# Mutating a minibinder against an apricot malectin-like protein

The target was the malectin-like domain-containing protein from Prunus armeniaca, possibly just one domain of it.

Target sequence: MQIKDPSDYWSGYPSDDFDRIWDAVEVGNGLVKVTTDAQTIDTSVPDEPPVAAFQYGITTSKTSEAILLVTDLPPVEVPIYIIMYFSEVNELDSTQTRSFEIYINGKSHFDPIVPVYGSVVEMSITNISASSNTSFSLVATSDSTLPPLINAMEVYYVSGPITDGTESKDGW

Starting 75-residue binder: GPPPRRYRLAERKRVDGDGNVVYTLEIVDENDRVLYALSVIIRSDMSDATVARAEAYLDRVRARMLELIAELDAQ

The predicted pose of the binder on its target:
């Protein structure tokens, strides 16, 4: 069994068997790559992500800075299915809180996410439509002392037959 | 009578051979389609503080999923 960089996968949705698109989080302006200090990370959440996805996380340098999630979606709205994976990279002390919300086109759609040290929080969302113009961001809650953090994201969408074999990516 | 319930909270707990626990909370519609899901792993070797933090988080998510279900059923 080979475990690959998430960006090496290609998938279709909803017309085929379960396929998975892994997109590496791209480090850019304002984004900081952090390495987990956990010796053990159990990845046995329902979609069974590879352990390699949790060696690094992407955060921002300031709590007030959002993570803008880059997707490789077509310019027209299509039904999508998102899976996001979170793992806290350091064991927090009593003065620290990491809590953030997922915003889609500026509206919060879910309860705040609180990553767990040395394990995985998996969040999945169906029944939404998005395009290349849809914004996805992670924004710290007002009570958070730490910025948002994410390890990996998969986006599944309806696509036609793939004629050139190119891997599909959500840009990170 | 009251309108039929169209949505429910499904909650699952799985324990592996090392004592690690996977909790899964789902909002499921009347056709057994999962709309929203959250899973959290609690490892057997976590500190008490980390476990307490994770359990408090699961409680908040459960409460909010029940609120969302009530809103969805009221539509």
């Amino acid at each position: 069994m080979q475990i690959k960089d998430p960006s090496d996968y290609w998938s279709g949705y909803p017309s085929d068997d379960f396929d998975r698109i892994w997109d590496a989080v791209e480090v850019g302006n304002g984004l900081v790559k952090v390495t987990t200090d956990a010796q053990t990370i159990d990845t046995s959440v329902p979609d069974e992500p590879p352990v390699a996805a949790f060696q690094y996380g992407i955060t921002t340098s300031k709590t007030s800075e959002a993570i803008l999630l880059v997707t490789d979606l077509p310019p027209v709205e299509v039904p999508i299915y998102i899976i996001m994976y979170f793992s806290e990279v350091n064991e927090l002390d009593s003065t620290q809180t990491r809590s953030f919300e997922i915003y889609i086109n500026g509206k919060s759609h879910f309860d705040p996410i609180v990553p767990v040290y040395g394990s995985v929080v998996e969040m999945s969302i169906t029944n939404i439509s998005a395009s290349s113009n849809t914004s996805f961001s992670l924004v710290a809650t007002s009570d958070s002392t730490l910025p948002p953090l994410i390890n990996a994201m998969e986006v599944y969408y309806v696509s036609g037959p793939i004629t050139d074999g190119t891997e599909s990516k959500d840009g990170w | 009578g009251p309108p039929p319930r169209r949505y429910r909270l499904a909650e699952r707990k799985r324990v592996d051979g090392d004592g690690n626990v996977v909790y899964t909370l789902e909002i499921v519609d009347e056709n057994d389609r999962v709309l929203y899901a959250l899973s959290v792993i609690i490892r057997s070797d976590m500190s008490d503080a980390t476990v307490a933090r994770a359990e408090a988080y699961l409680d908040r998510v459960r409460a909010r999923m029940l609120e969302l279900i009530a809103e969805l059923d009221a539509q």

All structures and outcomes here were predicted by computer, not measured.

## Tyr36Glu and Ala49Arg

It would seem that glutamate in place of the binder's Tyr36, with arginine in place of Ala49, left predicted affinity far lower. Tyr36, on strand 3, had rested against the target's Phe110 and Ile125, while helical Ala49 had no steady partner. The mutant could not be placed reliably, perhaps because a charge suited that greasy patch poorly.

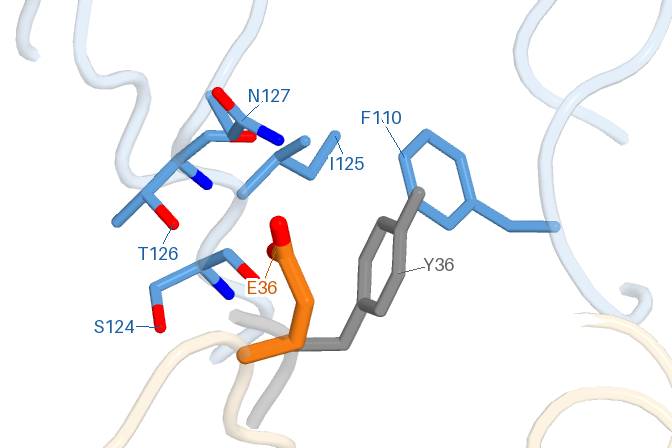
Tyr36Glu overlaid on the parent's pose near the target's Phe110 and Ile125, with the old side chain gray, the new one orange and target residues blue. In every panel, a dashed line is a polar contact in that particular model; the discussion ignores those that don't recur across predictions.

## Ile41Trp and Arg64Tyr

Predicted binding deteriorated sharply with tryptophan in place of Ile41 and tyrosine in place of Arg64. Ile41, on strand 3, had nestled against target residues Asp42 to Val45 and Ser119; helical Arg64 had formed a salt bridge with the target's Asp111. No dependable pose emerged, which could reflect crowding, the lost charge or both.

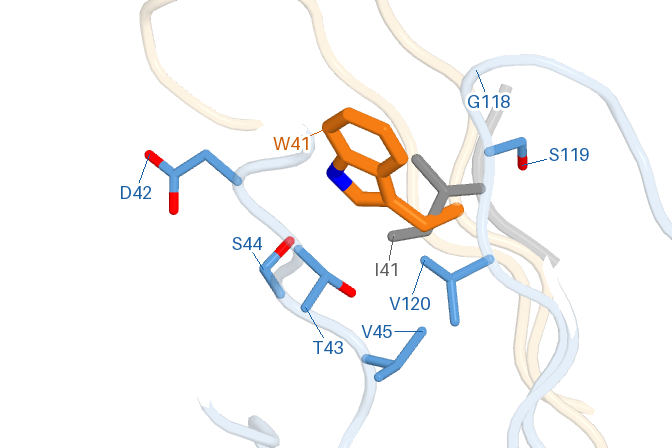
Ile41Trp beside target residues Asp42 to Val45 and Gly118 to Val120.

## Val22Ser and Val40Gln

With serine in place of Val22 and glutamine in place of Val40, we'd expect much weaker binding than the parent's. Val22, on strand 2, had only grazed the target's Ser44, but Val40 had packed against its Val121. Trading two strand-friendly valines for polar residues may explain why the complex became uncertain.

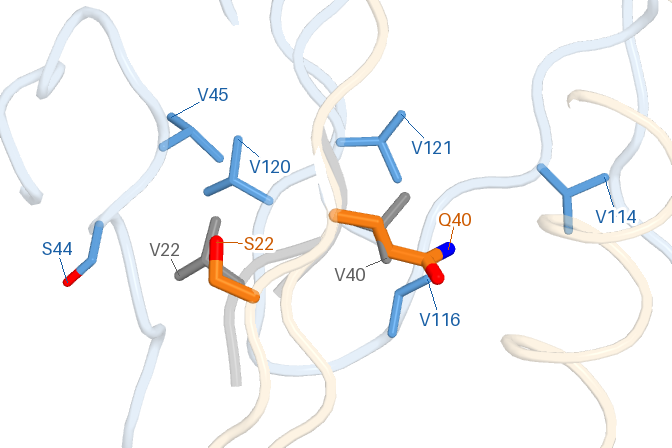
Val40Gln and Val22Ser near the target's Ser44 and Val121.

## Val22His and Tyr36His

According to the prediction, histidine in place of both Val22 and Tyr36 made binding far worse, with no convincing pose. The smaller, more polar ring probably covered the target's Phe110 and Ile125 less well than tyrosine, though position 22 could also have been responsible.

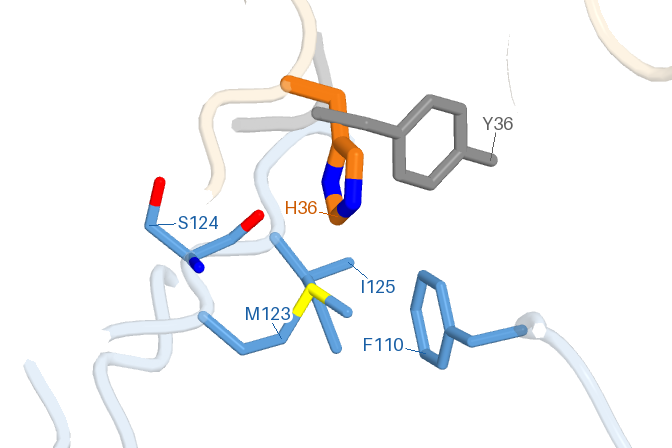
Tyr36His superimposed on the parent's pose, near the target's Phe110 and Ile125.

## Val40Ile and Ile41Thr

There was reason to expect weaker binding from isoleucine in place of Val40 and threonine in place of Ile41. The binder adopted a different pose, where neither residue held a steady contact. Position 41 lost its packing and its backbone hydrogen bonds to the target's Ser119 and Val120, suggesting that threonine was too small or polar to anchor the strand.

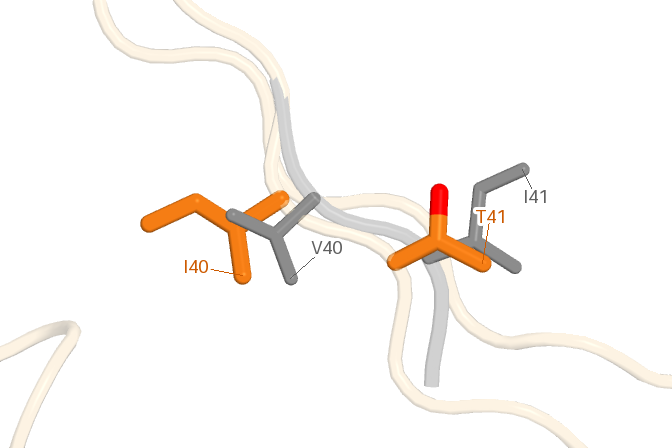
Ile41Thr and Val40Ile, with the old binder laid onto the new pose and no target residue near enough to draw.

## Tyr36Thr, Val40Lys and Arg53Glu

For threonine in place of Tyr36, lysine in place of Val40 and glutamate in place of Arg53, the predicted verdict was a badly impaired binder. No trustworthy pose remained. Besides altering two hydrophobic contacts, this reversed the charge of helical Arg53, which had hydrogen-bonded to the backbone of the target's Asp93 and Gln96.

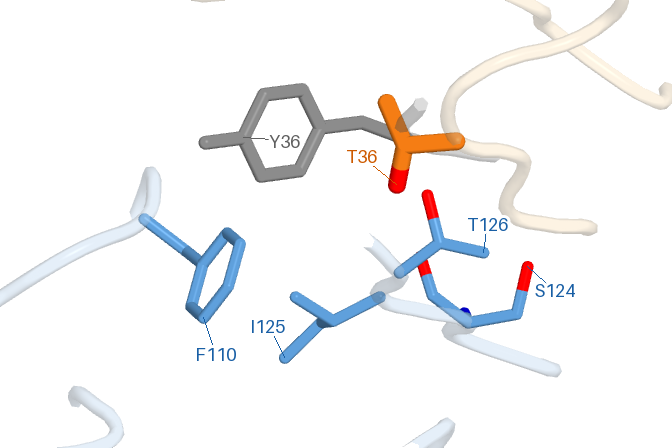
Tyr36Thr overlaid on the parent's pose beside the target's Phe110 and Ile125.

## Leu38Phe and Tyr57Gln

Phenylalanine in place of Leu38 and glutamine in place of Tyr57 seemed to leave predicted affinity far higher. On strand 3, Phe38 kept leucine's contact with the target's Val121 and also reached Met123. On the helix, Gln57 gave up tyrosine's packing on the target's Ile113 and Val121, but still touched Val114 and now hydrogen-bonded to its backbone. The binder's Arg60 also gained a salt bridge to the target's Asp111.

Wider hydrophobic coverage and the new polar bonds plausibly both helped, though neither mutation was tested alone. This mutant became the parent.

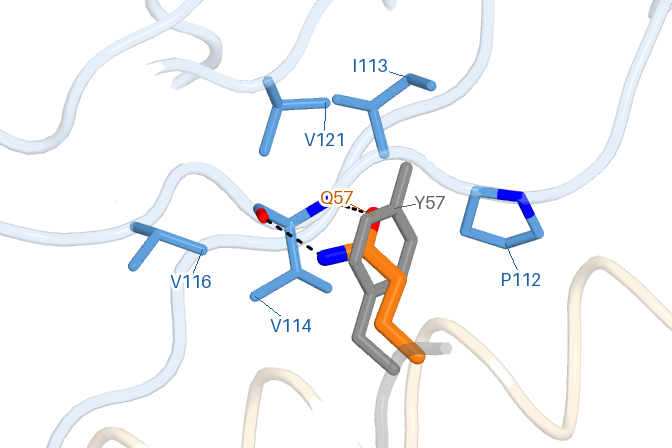
Tyr57Gln near the target's Ile113, Val114 and Val121.

## Leu35Phe, Gln57Glu and Arg64Asn

Modelled binding fell steeply with phenylalanine in place of Leu35, glutamate in place of Gln57 and asparagine in place of Arg64. The pose was unresolved. Leu35 had paired backbones with the target's Thr126, and Arg64 had touched its Asp111. Glutamate also lacks the amide hydrogens that Gln57 probably donated to the target's Val114 backbone.

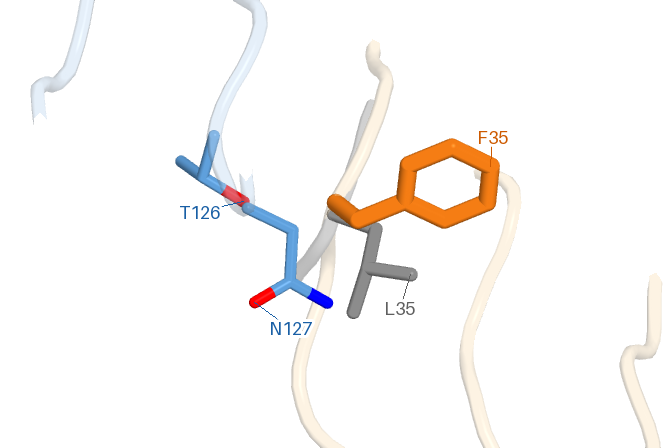
Leu35Phe beside the target's Thr126 and Asn127.

## Ser47Lys and Met65Val

We'd expect lysine in place of Ser47, with valine in place of Met65, to bind far more weakly than the parent. Loop residue 47 swapped a hydrogen bond for a salt bridge to the target's Glu91, but helical Val65 lost methionine's contact with the target's Phe110. The binder's Thr50 and Arg60 lost their polar bonds too, so one new ion pair apparently could not compensate.

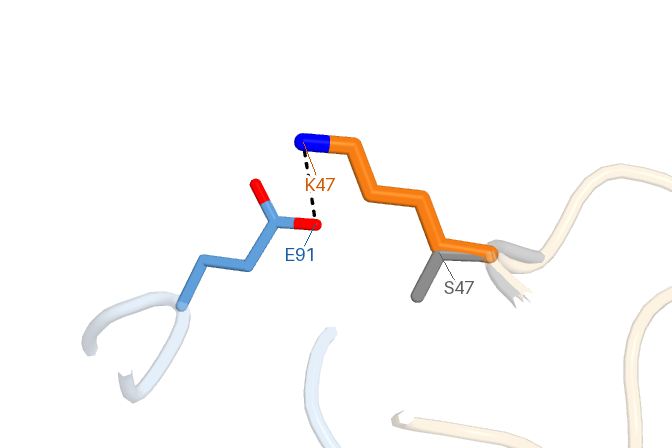
Ser47Lys next to the target's Glu91.

## Leu35Met and Phe38Arg

The prediction had methionine in place of Leu35 and arginine in place of Phe38 binding far worse. The pose shifted: Met35 left the target's Thr126 for the area around Pro161, while Arg38 bonded to the target's Glu154 and Tyr156, close to the like-charged Arg20. Arginine was presumably a poor fit for the hydrophobic surface Phe38 had covered.

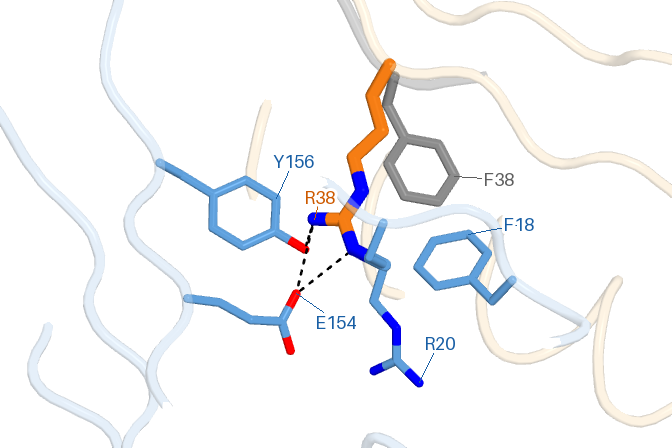
Phe38Arg near the target's Arg20, Glu154 and Tyr156, with the old binder laid onto the new pose.

## Ala37Leu, Ser39Thr and Gln57Val

There were grounds to expect much weaker binding with leucine in place of Ala37, threonine in place of Ser39 and valine in place of Gln57. No credible pose was found. Positions 37 and 39 had paired backbones with the target's Ser124 and Glu122, where extra bulk may have interfered. Valine also could not supply glutamine's side-chain hydrogen bond.

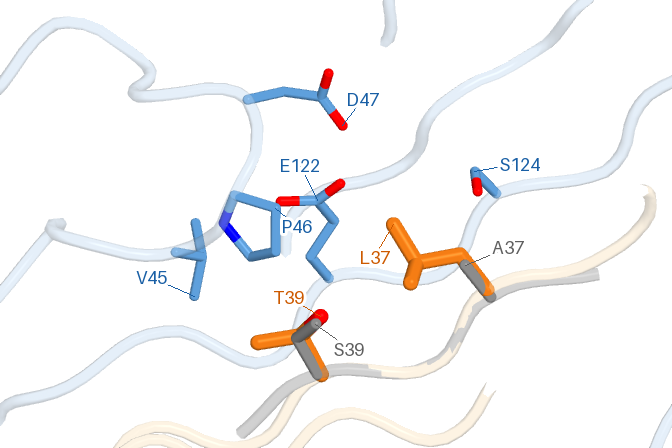
Ala37Leu and Ser39Thr overlaid on the parent's pose near the target's Pro46, Glu122 and Ser124.

## Asp18Lys, Asn20Asp and Ala37Ser

Lysine in place of Asp18, aspartate in place of Asn20 and serine in place of Ala37 earned a predicted verdict of improved binder. Ser37 preserved the backbone pairing with the target's Ser124, loop residue Lys18 newly brushed its Ile41 and Asp42, and the binder's Asp16 gained contact with the target's Ser44. Yet Asp20 traded a hydrogen bond to the target's Asp42 for a like-charge contact, so the contacts did not fully explain the gain. All three mutations were carried forward.

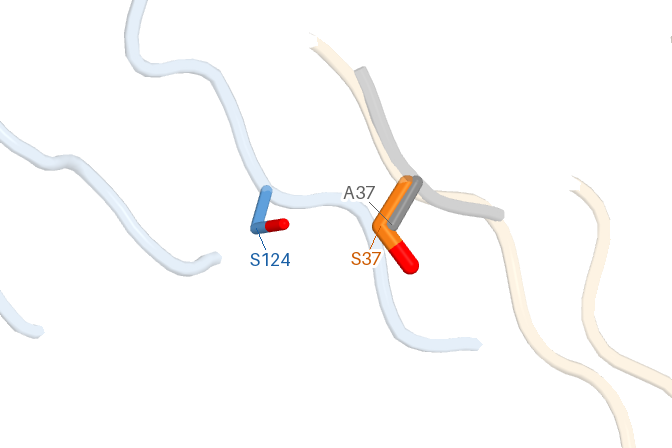
Ala37Ser opposite the target's Ser124.

## Arg12Asp, Met46Leu and Ala54Met

It would seem that aspartate in place of Arg12, leucine in place of Met46 and methionine in place of Ala54 left modelled affinity far lower. Position 12 had no steady contact either way. Helical Met54 packed on the target's Val116, but the binder's Leu46 and Val40 lost touch with it, and Ser47 let go of the target's Glu91. The added bulk may simply have displaced its neighbors.

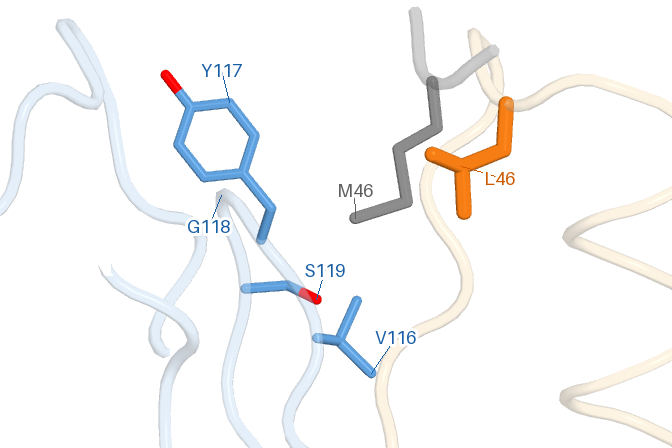
Met46Leu beside target residues Val116 to Ser119.

## Arg14Ile and Leu35Ala

Computed binding deteriorated with isoleucine in place of Arg14 and alanine in place of Leu35. Ile14, on strand 1, could not reproduce arginine's hydrogen bond to the target's Ser44 backbone. Ala35 stayed paired with the target's Thr126 but lost a second bond to it. New contacts elsewhere apparently did not make up the difference.

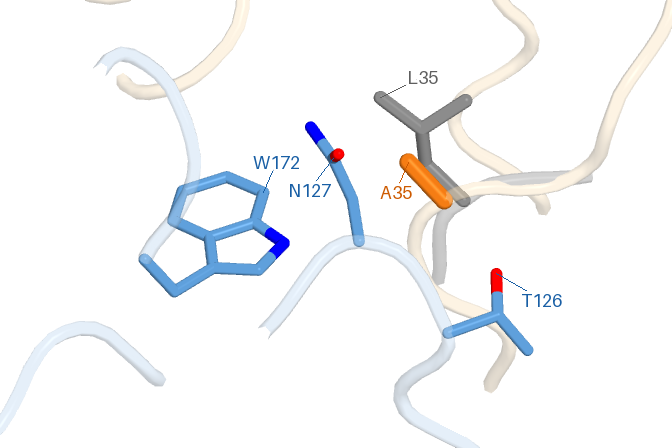
Leu35Ala near the target's Thr126, Asn127 and Trp172.

## Glu26Leu and Tyr36Leu

For leucine in place of both Glu26 and Tyr36, we'd expect weaker binding than the parent's. Position 26, on strand 2, had no steady partner before or after. Leu36 still touched the target's Phe110 and Ile125 and even added Met123, so the contacts left the loss unexplained; tyrosine's broad ring may just have fitted better.

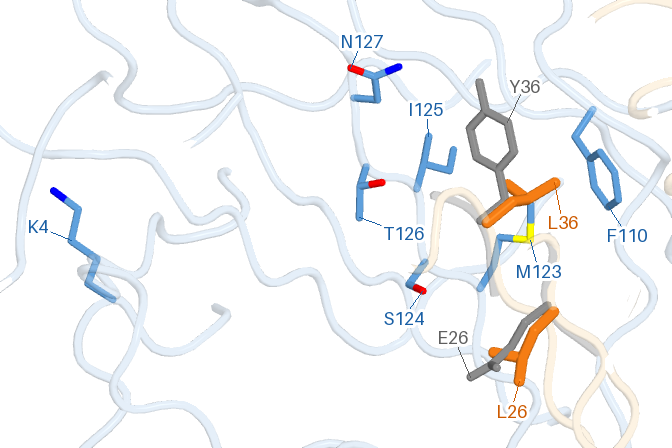
Tyr36Leu and Glu26Leu, with the target's Lys4, Phe110 and Met123 to Asn127.

## Val40Leu and Ala49Arg

According to the prediction, leucine in place of Val40 and arginine in place of Ala49 bound better than the parent. Leu40 only skimmed the target's Val116 and Val121, where valine had packed. Arg49, however, hydrogen-bonded to the target's Leu92 backbone and lay against Asp93. A long cation beside that acidic loop was the likelier benefit, which would implicate Glu36 in the first mutant, though neither was isolated. This became the new parent.

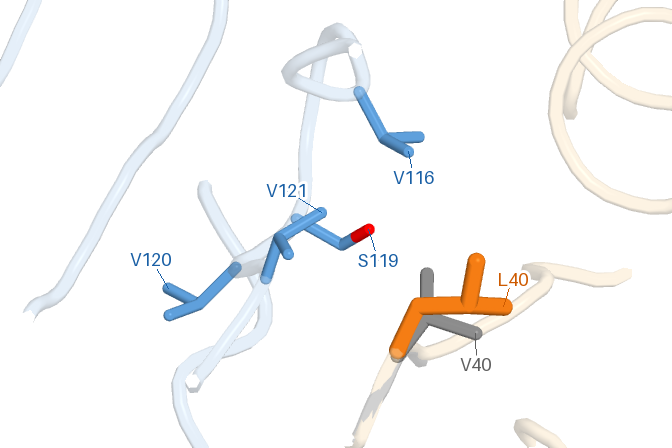
Val40Leu near the target's Val116, Val120 and Val121.

## Leu40Phe, Arg49His and Val61Phe

There was reason to expect far weaker binding with phenylalanine in place of Leu40, histidine in place of Arg49 and phenylalanine in place of Val61. Phe40 packed on the target's Val121, and helical Phe61 spread from its Asp111 across Phe110 to Ile113 and Met123. His49, though, lost the acidic loop. That loss, or crowding by two new phenyl rings, may have outweighed the extra packing.

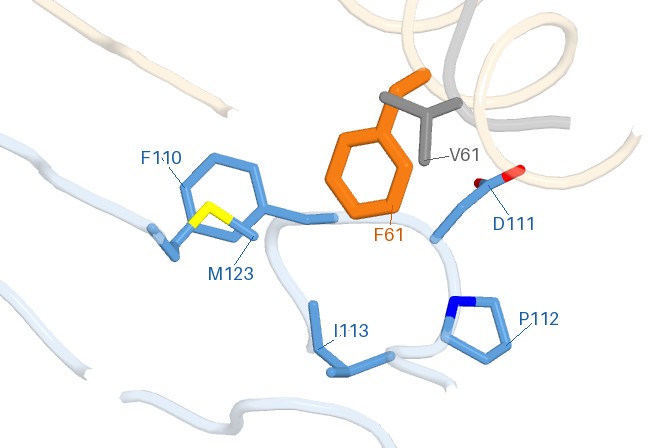
Val61Phe against target residues Phe110 to Ile113 and Met123.

## Phe38Tyr and Arg53Lys

With tyrosine in place of Phe38 and lysine in place of Arg53, the computed verdict was an impaired binder. Tyr38 lost the target's Met123, and Lys53 lost arginine's bonds to the target's Asp93 and Gln96 backbone. The binder's Ser47 and Thr50 also released the target's Glu91. Keeping the ring and the charge was apparently not enough.

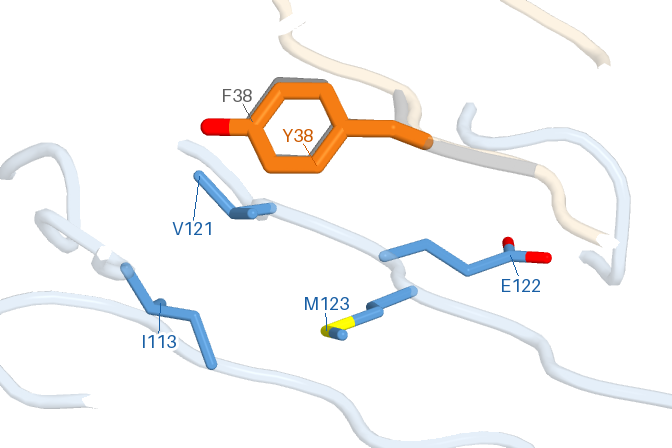
Phe38Tyr beside the target's Ile113, Val121 and Met123.

## What this target wants from a binder

The best design was the Val40Leu and Ala49Arg mutant, which also carried Lys18, Asp20, Ser37, Phe38 and Gln57. It had a confidently modelled interface and was predicted to bind far better than the starting binder.

Final sequence: GPPPRRYRLAERKRVDGKGDVVYTLEIVDENDRVLYSFSLIIRSDMSDRTVARAEAQLDRVRARMLELIAELDAQ

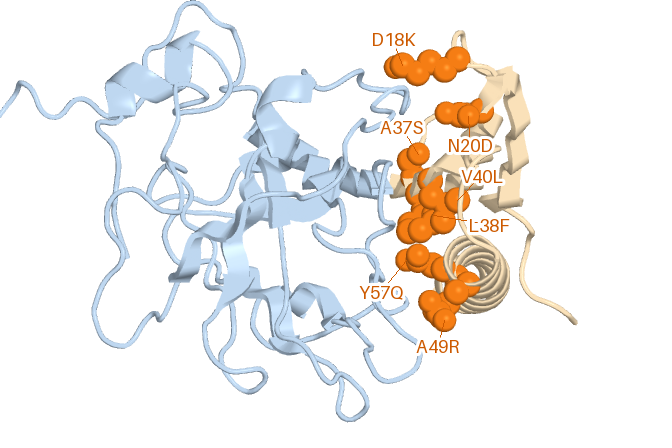
The final complex, with the target pale blue, the binder pale orange and side chains that differ from the start as orange spheres.

The predictions favored a binder strand, residues 35 to 41, paired along target residues Ser119 to Thr126. It did best with small side chains at 37 and 39, Tyr36 over the target's Phe110 and Ile125, Phe38 over its Val121 and Met123, and Ile41 against its Asp42 to Val45 loop.

Around that strand, they favored hydrogen-bond donors: Arg14 and Arg43 toward the target's Thr40 to Ser44 loop, Ser47 and Thr50 toward its Glu91, Arg49 and Arg53 along the backbone just beyond, and Gln57 toward Val114. The binder's Arg60 and Arg64 sat beside the target's acidic Asp111.

They disfavored charges at binder positions 36, 38 and 40, extra bulk at 37, 39 and 41, and replacing the interface arginines. Since mutations always came in groups, these preferences remain inferences, and extra contacts alone often failed to improve predicted binding.